Editing a nanobody against a Chloroflexota toxin

The target is a toxin from Chloroflexota, or possibly one domain of it: MEGFSEEELRRQILIFLKDFKELMGQGYYFVKEHHKNVQTLKNLGITSRIRDEIILSVAMEDYSSGPNPDEYHPGYYWIFGKNIDSNEIYIKLKIVTYNNGNDRAVCYSFHLSEYPLNYPLRR

The starting nanobody, numbered sequentially rather than by an antibody scheme: EVQLVESGGGLVQPGRSLTLSCAASGFTVSSYVMGWYRQAPGKQRELVAAIGPPFIMYADSVKGRFTISRDNAKNSIYLQMNSLRPEDTALYYCAASRNFRTPEYWGQGTQVTVSS

In silico complex, binder last:
């Protein structure tokens, strides 16, 4: 994303995470049931509840990339990474606004990363 | 009441230029992530360009040919479309969101047709 100062990028990440987690707490939250997402829970030996707790723990230092325009639908997604038992997990999140103005937090991806992720805001 | 009104679409030959305009009311464009989207028949609506504080982004297919801009005094955004190609044919929408999320507000669209 060209044109962002690091300060403005950090501000936008904080806004996104705050809004995403607020929606999760209100129950306006989905995880896509893709094969990789389901298989990852099995491979890690964790429940969907634990997955959601991990997502709630996502912080600034976990940022990898975004805002990224969605290729298939309007809006933007954000990529974060988490290490769980020496597994690097690719986490792709988006806030979706429906026609009636209702927002939903959507986790598109929670699965093993195919390549090492970059964490540009880590020291 | 929020409104977004696009104008400037039309029929043009390949290689020519068009400028689209989007006039906003009910909010300040500098406070929003503003974008141009397009939708061709049978295709999904896709982002063309977005502008906000202090960033600009473009779809790869339009980079170097299209320029998004903002005029705060007129509360408007523009899309300068140069070197138009037949694959740029679409209904072009102005869109607004408070943050990087699915846009909350949409215009009615303005048709751009690029045909020899």
């Amino acid at each position: 994303m060209e044109g962002f100062s690091e300060e403005e990028l950090r501000r936008q990440i904080l806004i996104f995470l705050k809004d995403f987690k607020e929606l999760m707490g209100q129950g306006y939250y989905f995880v896509k049931e893709h094969h990789k997402n389901v298989q990852t829970l099995k491979n890690l030996g964790i429940t969907s509840r634990i997955r959601d707790e991990i997502i709630l723990s996502v912080a600034m230092e976990d940022y990898s990339s975004g805002p990224n325009p969605d290729e298939y639908h309007p809006g933007y997604y954000w990529i974060f990474g988490k290490n769980i038992d020496s597994n690097e997990i690719y986490i792709k999140l988006k806030i979706v606004t429906y026609n009636n103005g209702n927002d939903r937090a959507v986790c598109y991806s929670f699965h093993l990363s195919e390549y090492p992720l970059n964490y540009p805001l880590r020291r | 009441e929020v409104q977004l009104v696009e104008s400037g679409g039309g029929l043009v030959q390949p290689g020519r230029s068009l400028t689209l305009s989007c006039a906003a009311s009910g909010f300040t464009v500098s406070s929003y992530v503003m974008g141009w989207y397009r939708q061709a028949p049978g295709k999904q609506r896709e982002l063309v360009a977005a502008i906000g504080p202090p960033f600009i982004m473009y779809a790869d297919s339009v980079k170097g040919r299209f320029t998004i801009s903002r005029d705060n005094a007129k509360n408007s955004i523009y899309l300068q479309m140069n070197s138009l190609r037949p694959e740029d044919t679409a209904l072009y929408y102005c869109a607004a969101s408070r943050n990087f999320r699915t846009p909350e507000y949409w215009g009615q669209g303005t048709q751009v047709t690029v045909s020899s």

Every structure and outcome here is a computed prediction, and none comes from a measurement.

The first mutant, Pro103Tyr, replaces a proline in the binder's CDR3 loop that rests against target Pro74. Does this edit make a better binder? No, it is predicted to make a far worse one. No reliable bound arrangement emerges, so the cause is uncertain, but proline's compact, rigid ring may help shape the loop.

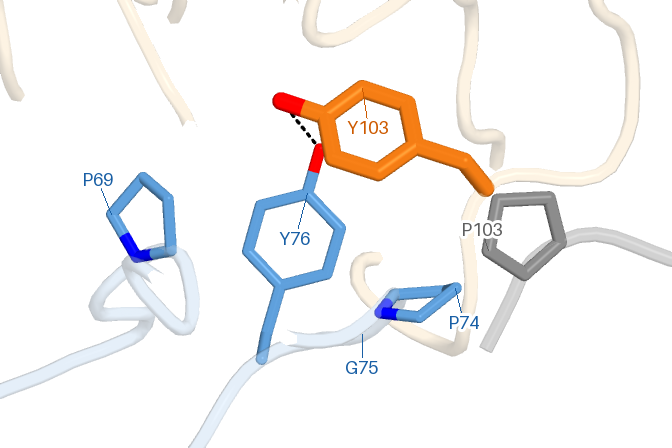
Pro103Tyr with the old side chain in gray, the new one in orange, and target Pro69, Pro74, Gly75 and Tyr76 in blue. Here and below, any dashes link polar atoms that lie close in one sampled model; the description keeps to bonds found in a majority of the models.

Ile56Thr alters a CDR2 residue that only grazes target Glu2. Would it improve the binder? Probably not; predicted binding looks unchanged, and Ile56 stays. Threonine makes the same glancing contact, which suggests that this side chain contributes little.

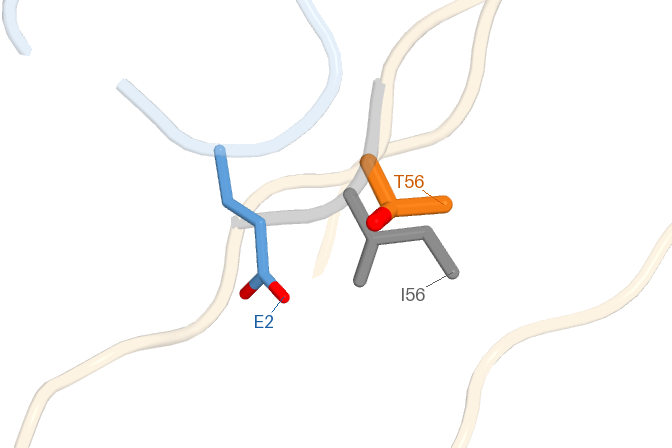
Ile56Thr beside target Glu2.

Phe100Asp replaces a CDR3 ring that lies among target Phe4, Gln12, Pro67, Tyr76 and Trp78. Is predicted binding diminished in this mutant? Yes, greatly. The complex cannot be modelled with confidence. A small, charged side chain is probably a poor substitute in a largely aromatic pocket, where it would shed water without gaining an opposite charge.

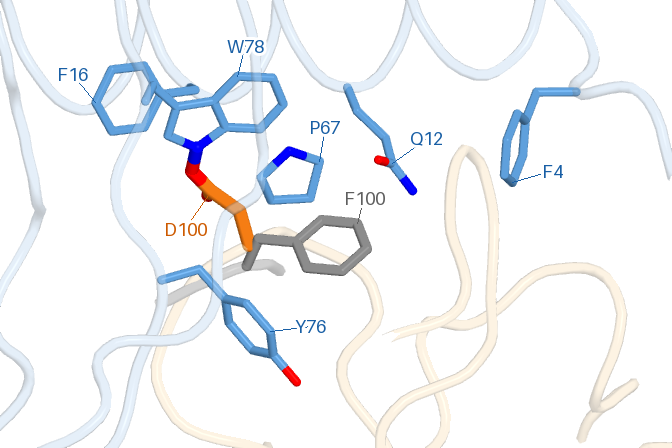
Phe100Asp with target Phe4, Gln12, Pro67, Tyr76 and Trp78.

Thr102Ser removes a methyl group in CDR3. The threonine touches target Val96 and Thr97, hydrogen-bonds to the backbones of Pro74 and Thr97, and pairs backbone to backbone with Ile95. Which is predicted to bind more tightly, the mutant or the running best? The mutant, which becomes the running best. Serine keeps the bonds to Ile95 and Thr97 and the contact with Val96, but gives up the rest. The contacts alone do not explain the gain, though a smaller residue may sit more easily against this target strand.

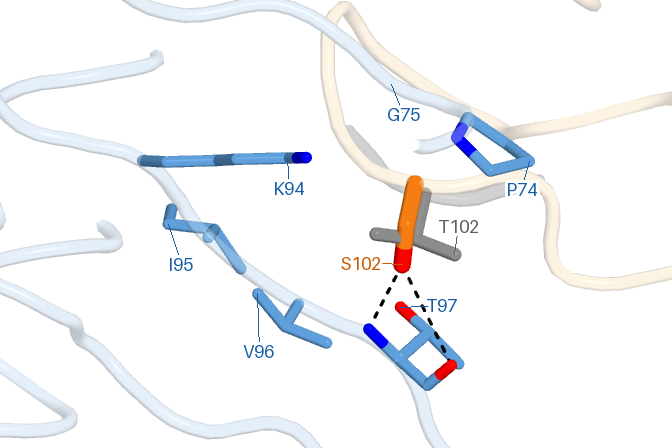
Thr102Ser with target Pro74, Ile95, Val96 and Thr97.

Arg101Val changes the neighboring CDR3 residue, which forms salt bridges with target Asp19 and Asp103 and leans on Ile95. Does this make a better binder? No, the prediction is far worse, with no dependable placement on the target. Valine is short and uncharged, so it presumably leaves both aspartates without this partner.

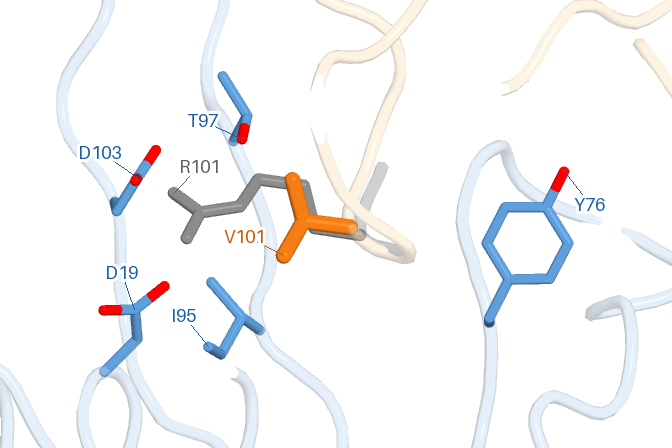
Arg101Val with target Asp19, Ile95 and Asp103.

Arg101Ile puts a somewhat larger hydrophobic residue in place of the same salt-bridging arginine. Would that help? Probably not; predicted binding looks far worse, and the bound structure is uncertain. Isoleucine could in principle pack against target Ile95, but that seems no replacement for arginine's charge and reach.

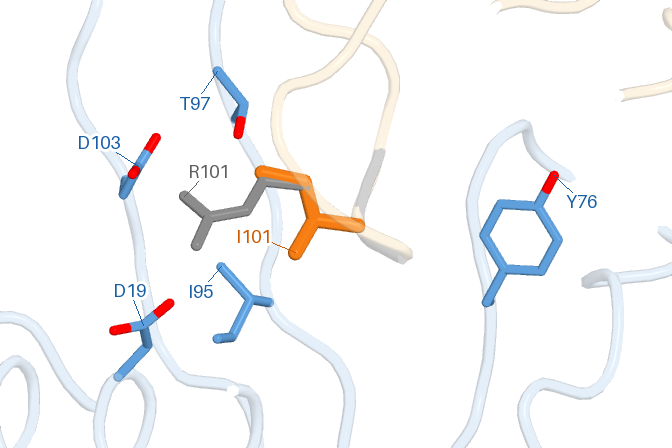
Arg101Ile near target Asp19, Ile95 and Asp103.

Arg101Trp offers a broad aromatic ring where arginine meets the two target aspartates. Is binding expected to diminish? Yes, sharply, and no convincing complex is found. Three uncharged residues of different sizes fare alike, which points to a need for positive charge more than bulk. Arg101 stays.

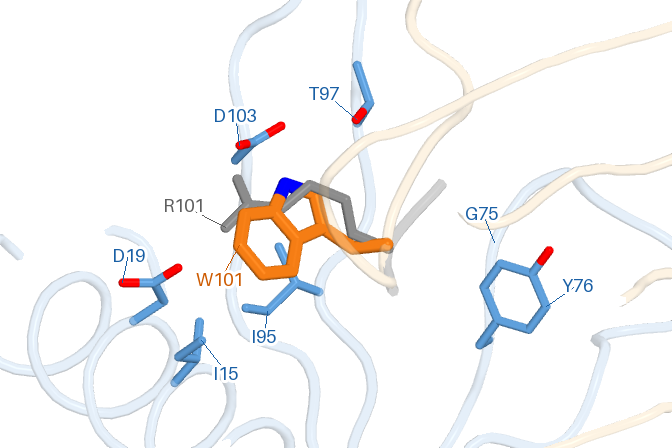
Arg101Trp with target Ile15, Asp19, Ile95 and Asp103.

Phe55Ile replaces a CDR2 ring that contacts target Phe4 in the running best. Which of the two designs should bind more tightly? The mutant is predicted to, and the edit is carried forward with Ser102. Isoleucine touches target Met1 as well as Phe4. Elsewhere, binder Phe100 gains a backbone hydrogen bond to target Trp78, while binder Glu104 comes close to the like-charged target Asp103. The added packing and bond may outweigh that repulsion.

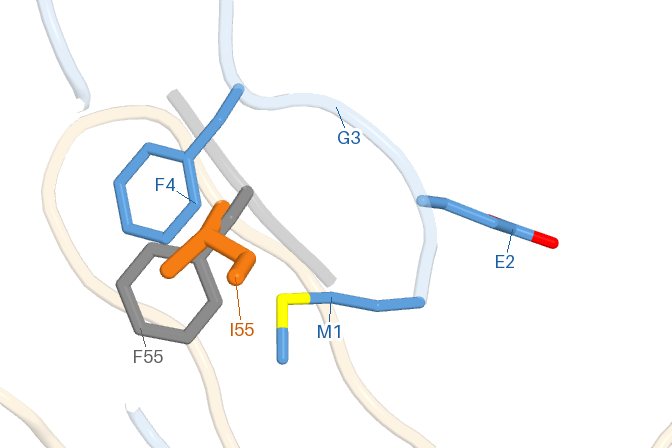
Phe55Ile with target Met1, Glu2, Gly3 and Phe4.

Ser102Tyr enlarges the binder serine that hydrogen-bonds to target Ile95 and Thr97 and touches Val96. Does it make a better binder? No, a far worse one is predicted, and its position on the target is unresolved. The ring probably cannot fit where the two backbones approach so closely.

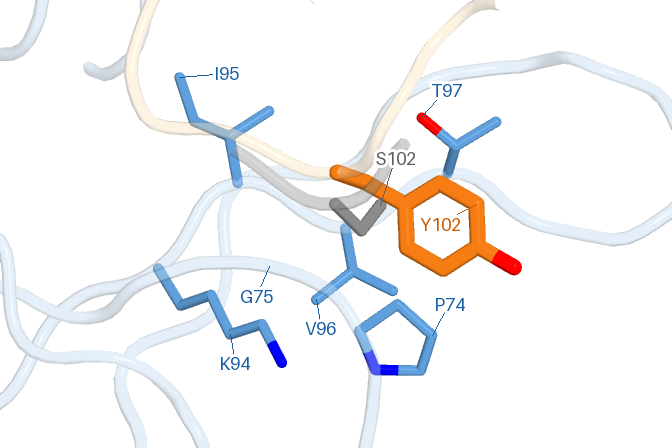
Ser102Tyr beside target Pro74, Ile95, Val96 and Thr97.

Ile55Arg puts a positive charge where the binder's isoleucine meets target Met1 and Phe4. Would this improve the binder? Probably not; it looks far worse in the prediction. Arginine only brushes target Phe4, Gly66, Pro67 and Asn68. Despite some new packing elsewhere, binder Phe100 loses its contact with target Phe4 and its bond to Trp78, and binder Asn99 loses a hydrogen bond to target Asp19. A long, charged side chain here seems to unsettle CDR3 as well.

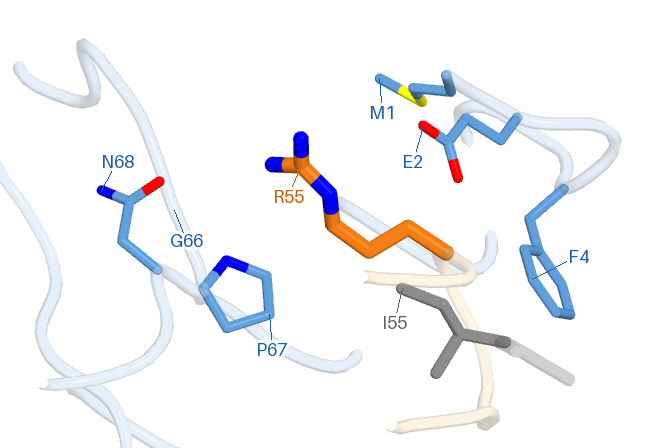
Ile55Arg with target Met1, Phe4, Gly66, Pro67 and Asn68.

Ser102Thr restores the original binder residue where serine lies along target Ile95, Val96 and Thr97, now with Ile55 present. Is predicted binding diminished? Yes, it is, so serine stays. Threonine adds packing against Thr97 and hydrogen-bonds to the backbones of target Pro74 and Ile95, but the backbone-to-backbone pairing with Ile95 and the bond to Thr97 disappear. Even one extra methyl group may hinder the close approach.

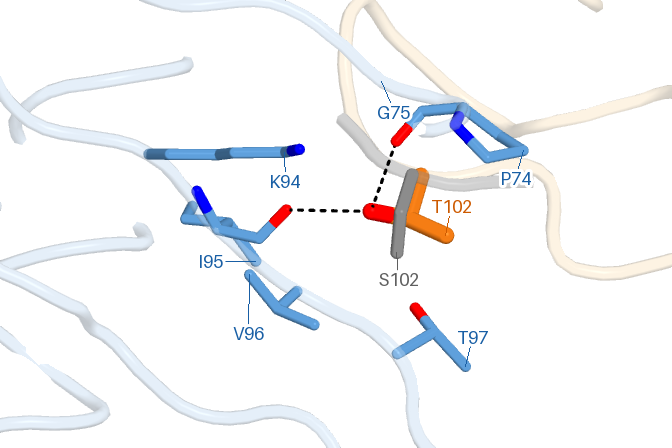
Ser102Thr with target Pro74, Ile95, Val96 and Thr97.

Ser102Arg swaps that serine, with its bonds to target Ile95 and Thr97, for a long, flexible residue. Which is expected to bind more tightly, this mutant or the running best? The running best, by a wide margin. The mutant yields no trustworthy complex, plausibly because arginine has too little room beside the strand.

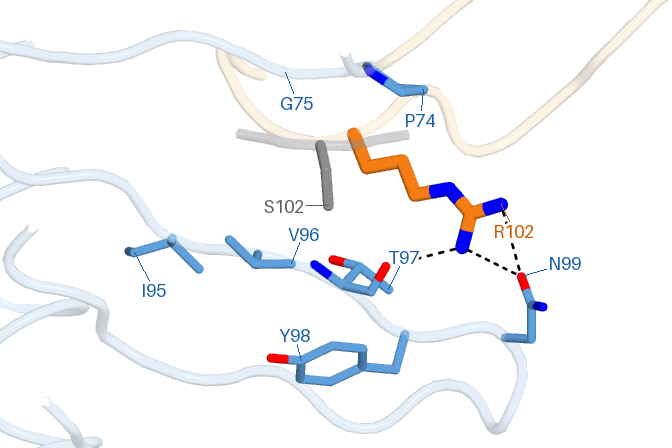
Ser102Arg with target Pro74, Ile95, Val96, Thr97 and Tyr98.

Phe100Gly removes the binder side chain that sits among target Phe4, Gln12, Pro67, Tyr76 and Trp78. Does this make a better binder? No, it is predicted to be far worse, with no clear way of docking. Glycine would leave the pocket empty and loosen the loop, suggesting that Phe100Asp also suffers from losing the ring.

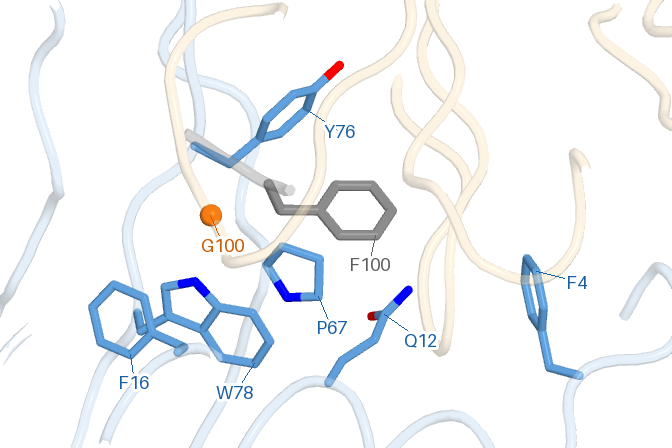
Phe100Gly among target Phe4, Gln12, Pro67, Tyr76 and Trp78.

Met57Glu replaces a CDR2 methionine that lies against target Met1, Pro69 and Tyr76. Would it make the binder better? Probably not; modelled binding looks far worse. Glutamate keeps only the Pro69 contact. Binder Asn99, Phe100 and Ser102 lose their hydrogen bonds to target Asp19, Trp78 and Thr97, respectively, although Ser102 gains one to Pro74. A carboxylate is probably ill suited to the nonpolar surface that methionine covers.

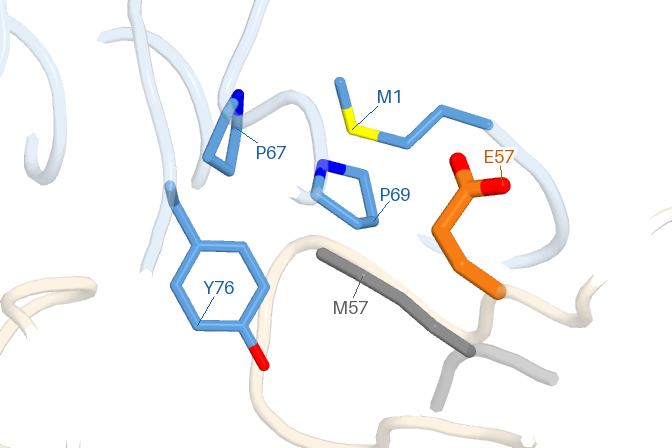
Met57Glu with target Met1, Pro67, Pro69 and Tyr76.

Phe100Trp enlarges the binder ring that contacts target Phe4, Gln12, Pro67, Tyr76 and Trp78. Is predicted binding diminished? No; it is greatly enhanced, and this mutant becomes the running best. Tryptophan keeps all those partners except Phe4, along with the backbone bond to Trp78, and its broader ring likely fills the pocket more completely. Binder Ala50 and Pro53 now reach target Tyr76 and Glu8, while binder Leu47 leaves target Pro69. Binder Arg101 trades its salt bridge with target Asp19 for a hydrogen bond to Thr97, so that particular bridge appears dispensable.

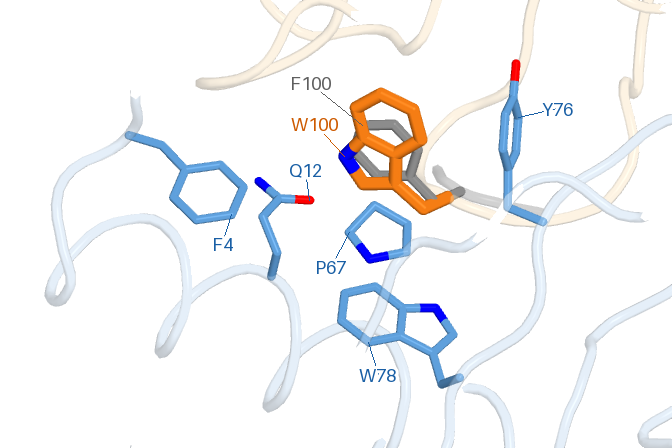
Phe100Trp with target Phe4, Gln12, Pro67, Tyr76 and Trp78.

Ile55Thr puts a smaller, polar residue in place of the binder isoleucine, which now touches only target Phe4. Which binds more tightly in the prediction, the mutant or the running best? Neither; they look equivalent, and Ile55 stays. Threonine, branched like isoleucine, keeps the Phe4 contact, which may be enough here.

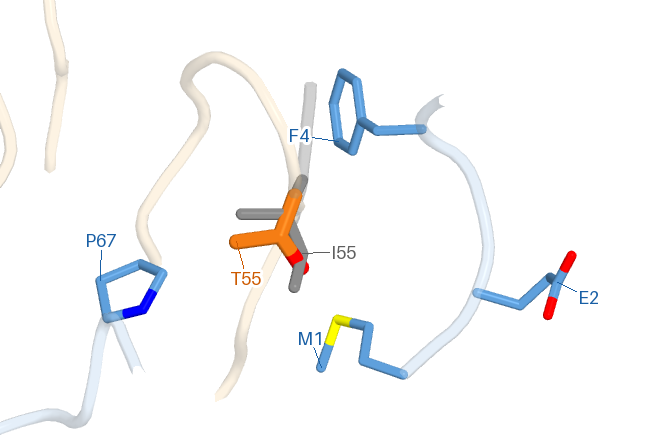
Ile55Thr near target Met1, Glu2, Phe4 and Pro67.

Ile55Tyr places an aromatic ring at that same contact with target Phe4. Does it make a better binder? No, predicted binding is about the same, and the edit is not kept. Tyrosine settles against target Leu9 and Pro67 instead, and binder Leu47 regains target Pro69. One set of contacts seems to offset the other, so size alone does not appear to govern this position.

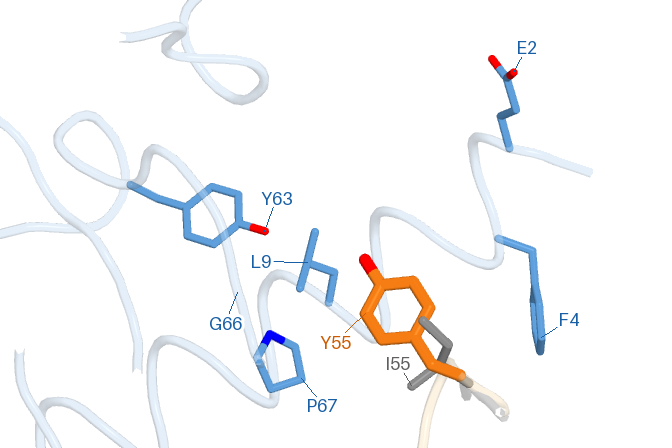
Ile55Tyr with target Phe4, Leu9 and Pro67.

Ser102Arg is now made with Trp100 present, replacing a serine still bonded to target Ile95 and Thr97. Would it improve this binder? Probably not; the prediction looks far worse. Arginine lies against Thr97, but both hydrogen bonds vanish and the binder shifts. CDR2 picks up contacts, while binder Val33 leaves target Tyr76 and binder Tyr37 leaves target Pro74 and Gly75. Making room for arginine apparently disturbs the wider interface.

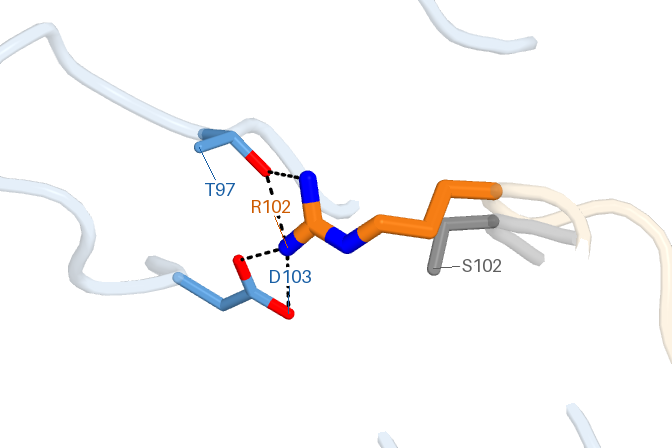
Ser102Arg with target Thr97 and Asp103, the old binder overlaid on the new pose.

Val33Met lengthens a CDR1 side chain that rests on target Tyr76. Is binding expected to diminish? Yes, greatly, and valine stays. Methionine loses Tyr76 and only skims target Gln12. Although some contacts form elsewhere, binder Tyr37 loses its bond to target Gly75, and binder Pro54 and Ile55 part from target Phe4. The compact valine probably fits a space that methionine cannot.

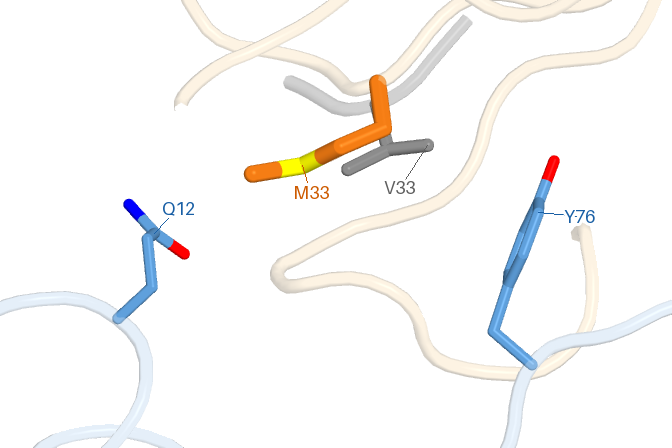
Val33Met with target Gln12 and Tyr76.

The best design overall combines Phe55Ile, Phe100Trp and Thr102Ser. It is predicted to bind far better than the starting nanobody, and its interface is modelled with confidence.

Its sequence is: EVQLVESGGGLVQPGRSLTLSCAASGFTVSSYVMGWYRQAPGKQRELVAAIGPPIIMYADSVKGRFTISRDNAKNSIYLQMNSLRPEDTALYYCAASRNWRSPEYWGQGTQVTVSS

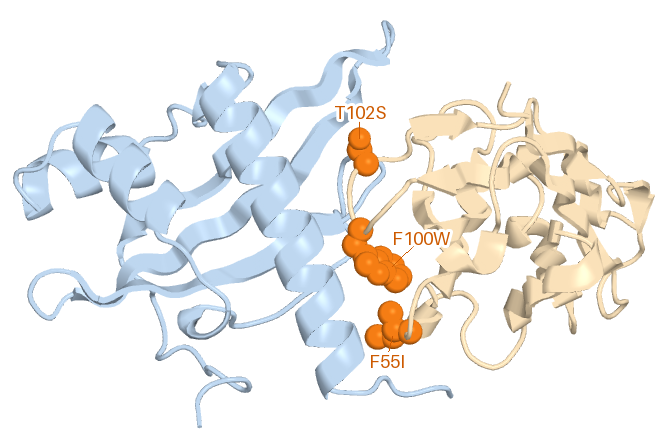
The whole final complex, with the target in pale blue, the binder in pale orange, and the side chains changed by Phe55Ile, Phe100Trp and Thr102Ser as orange spheres.

The predictions favor a binder anchored through CDR3. Position 100 calls for a large aromatic side chain, with tryptophan the best of those tried, against target Gln12, Pro67, Tyr76 and Trp78. Position 101 favors arginine, whose charge reaches target Asp103. Position 102 favors a small serine that lets the backbone pair with target Ile95, and proline is preferred to tyrosine at binder position 103, against target Pro74.

Around that core, the predictions favor compact Val33 and nonpolar Met57 on the binder, both meeting target Tyr76. The binder's framework residues Tyr37 and Trp106 also touch target Pro74, though no edit tests them. Position 55 is more tolerant: isoleucine improves on phenylalanine, and threonine and tyrosine match it once Trp100 is present. Position 56 accepts isoleucine or threonine. The changes to avoid are removing the ring at 100, removing the charge at 101, adding bulk at 33, 102 or 103, and placing arginine at 55 or glutamate at 57.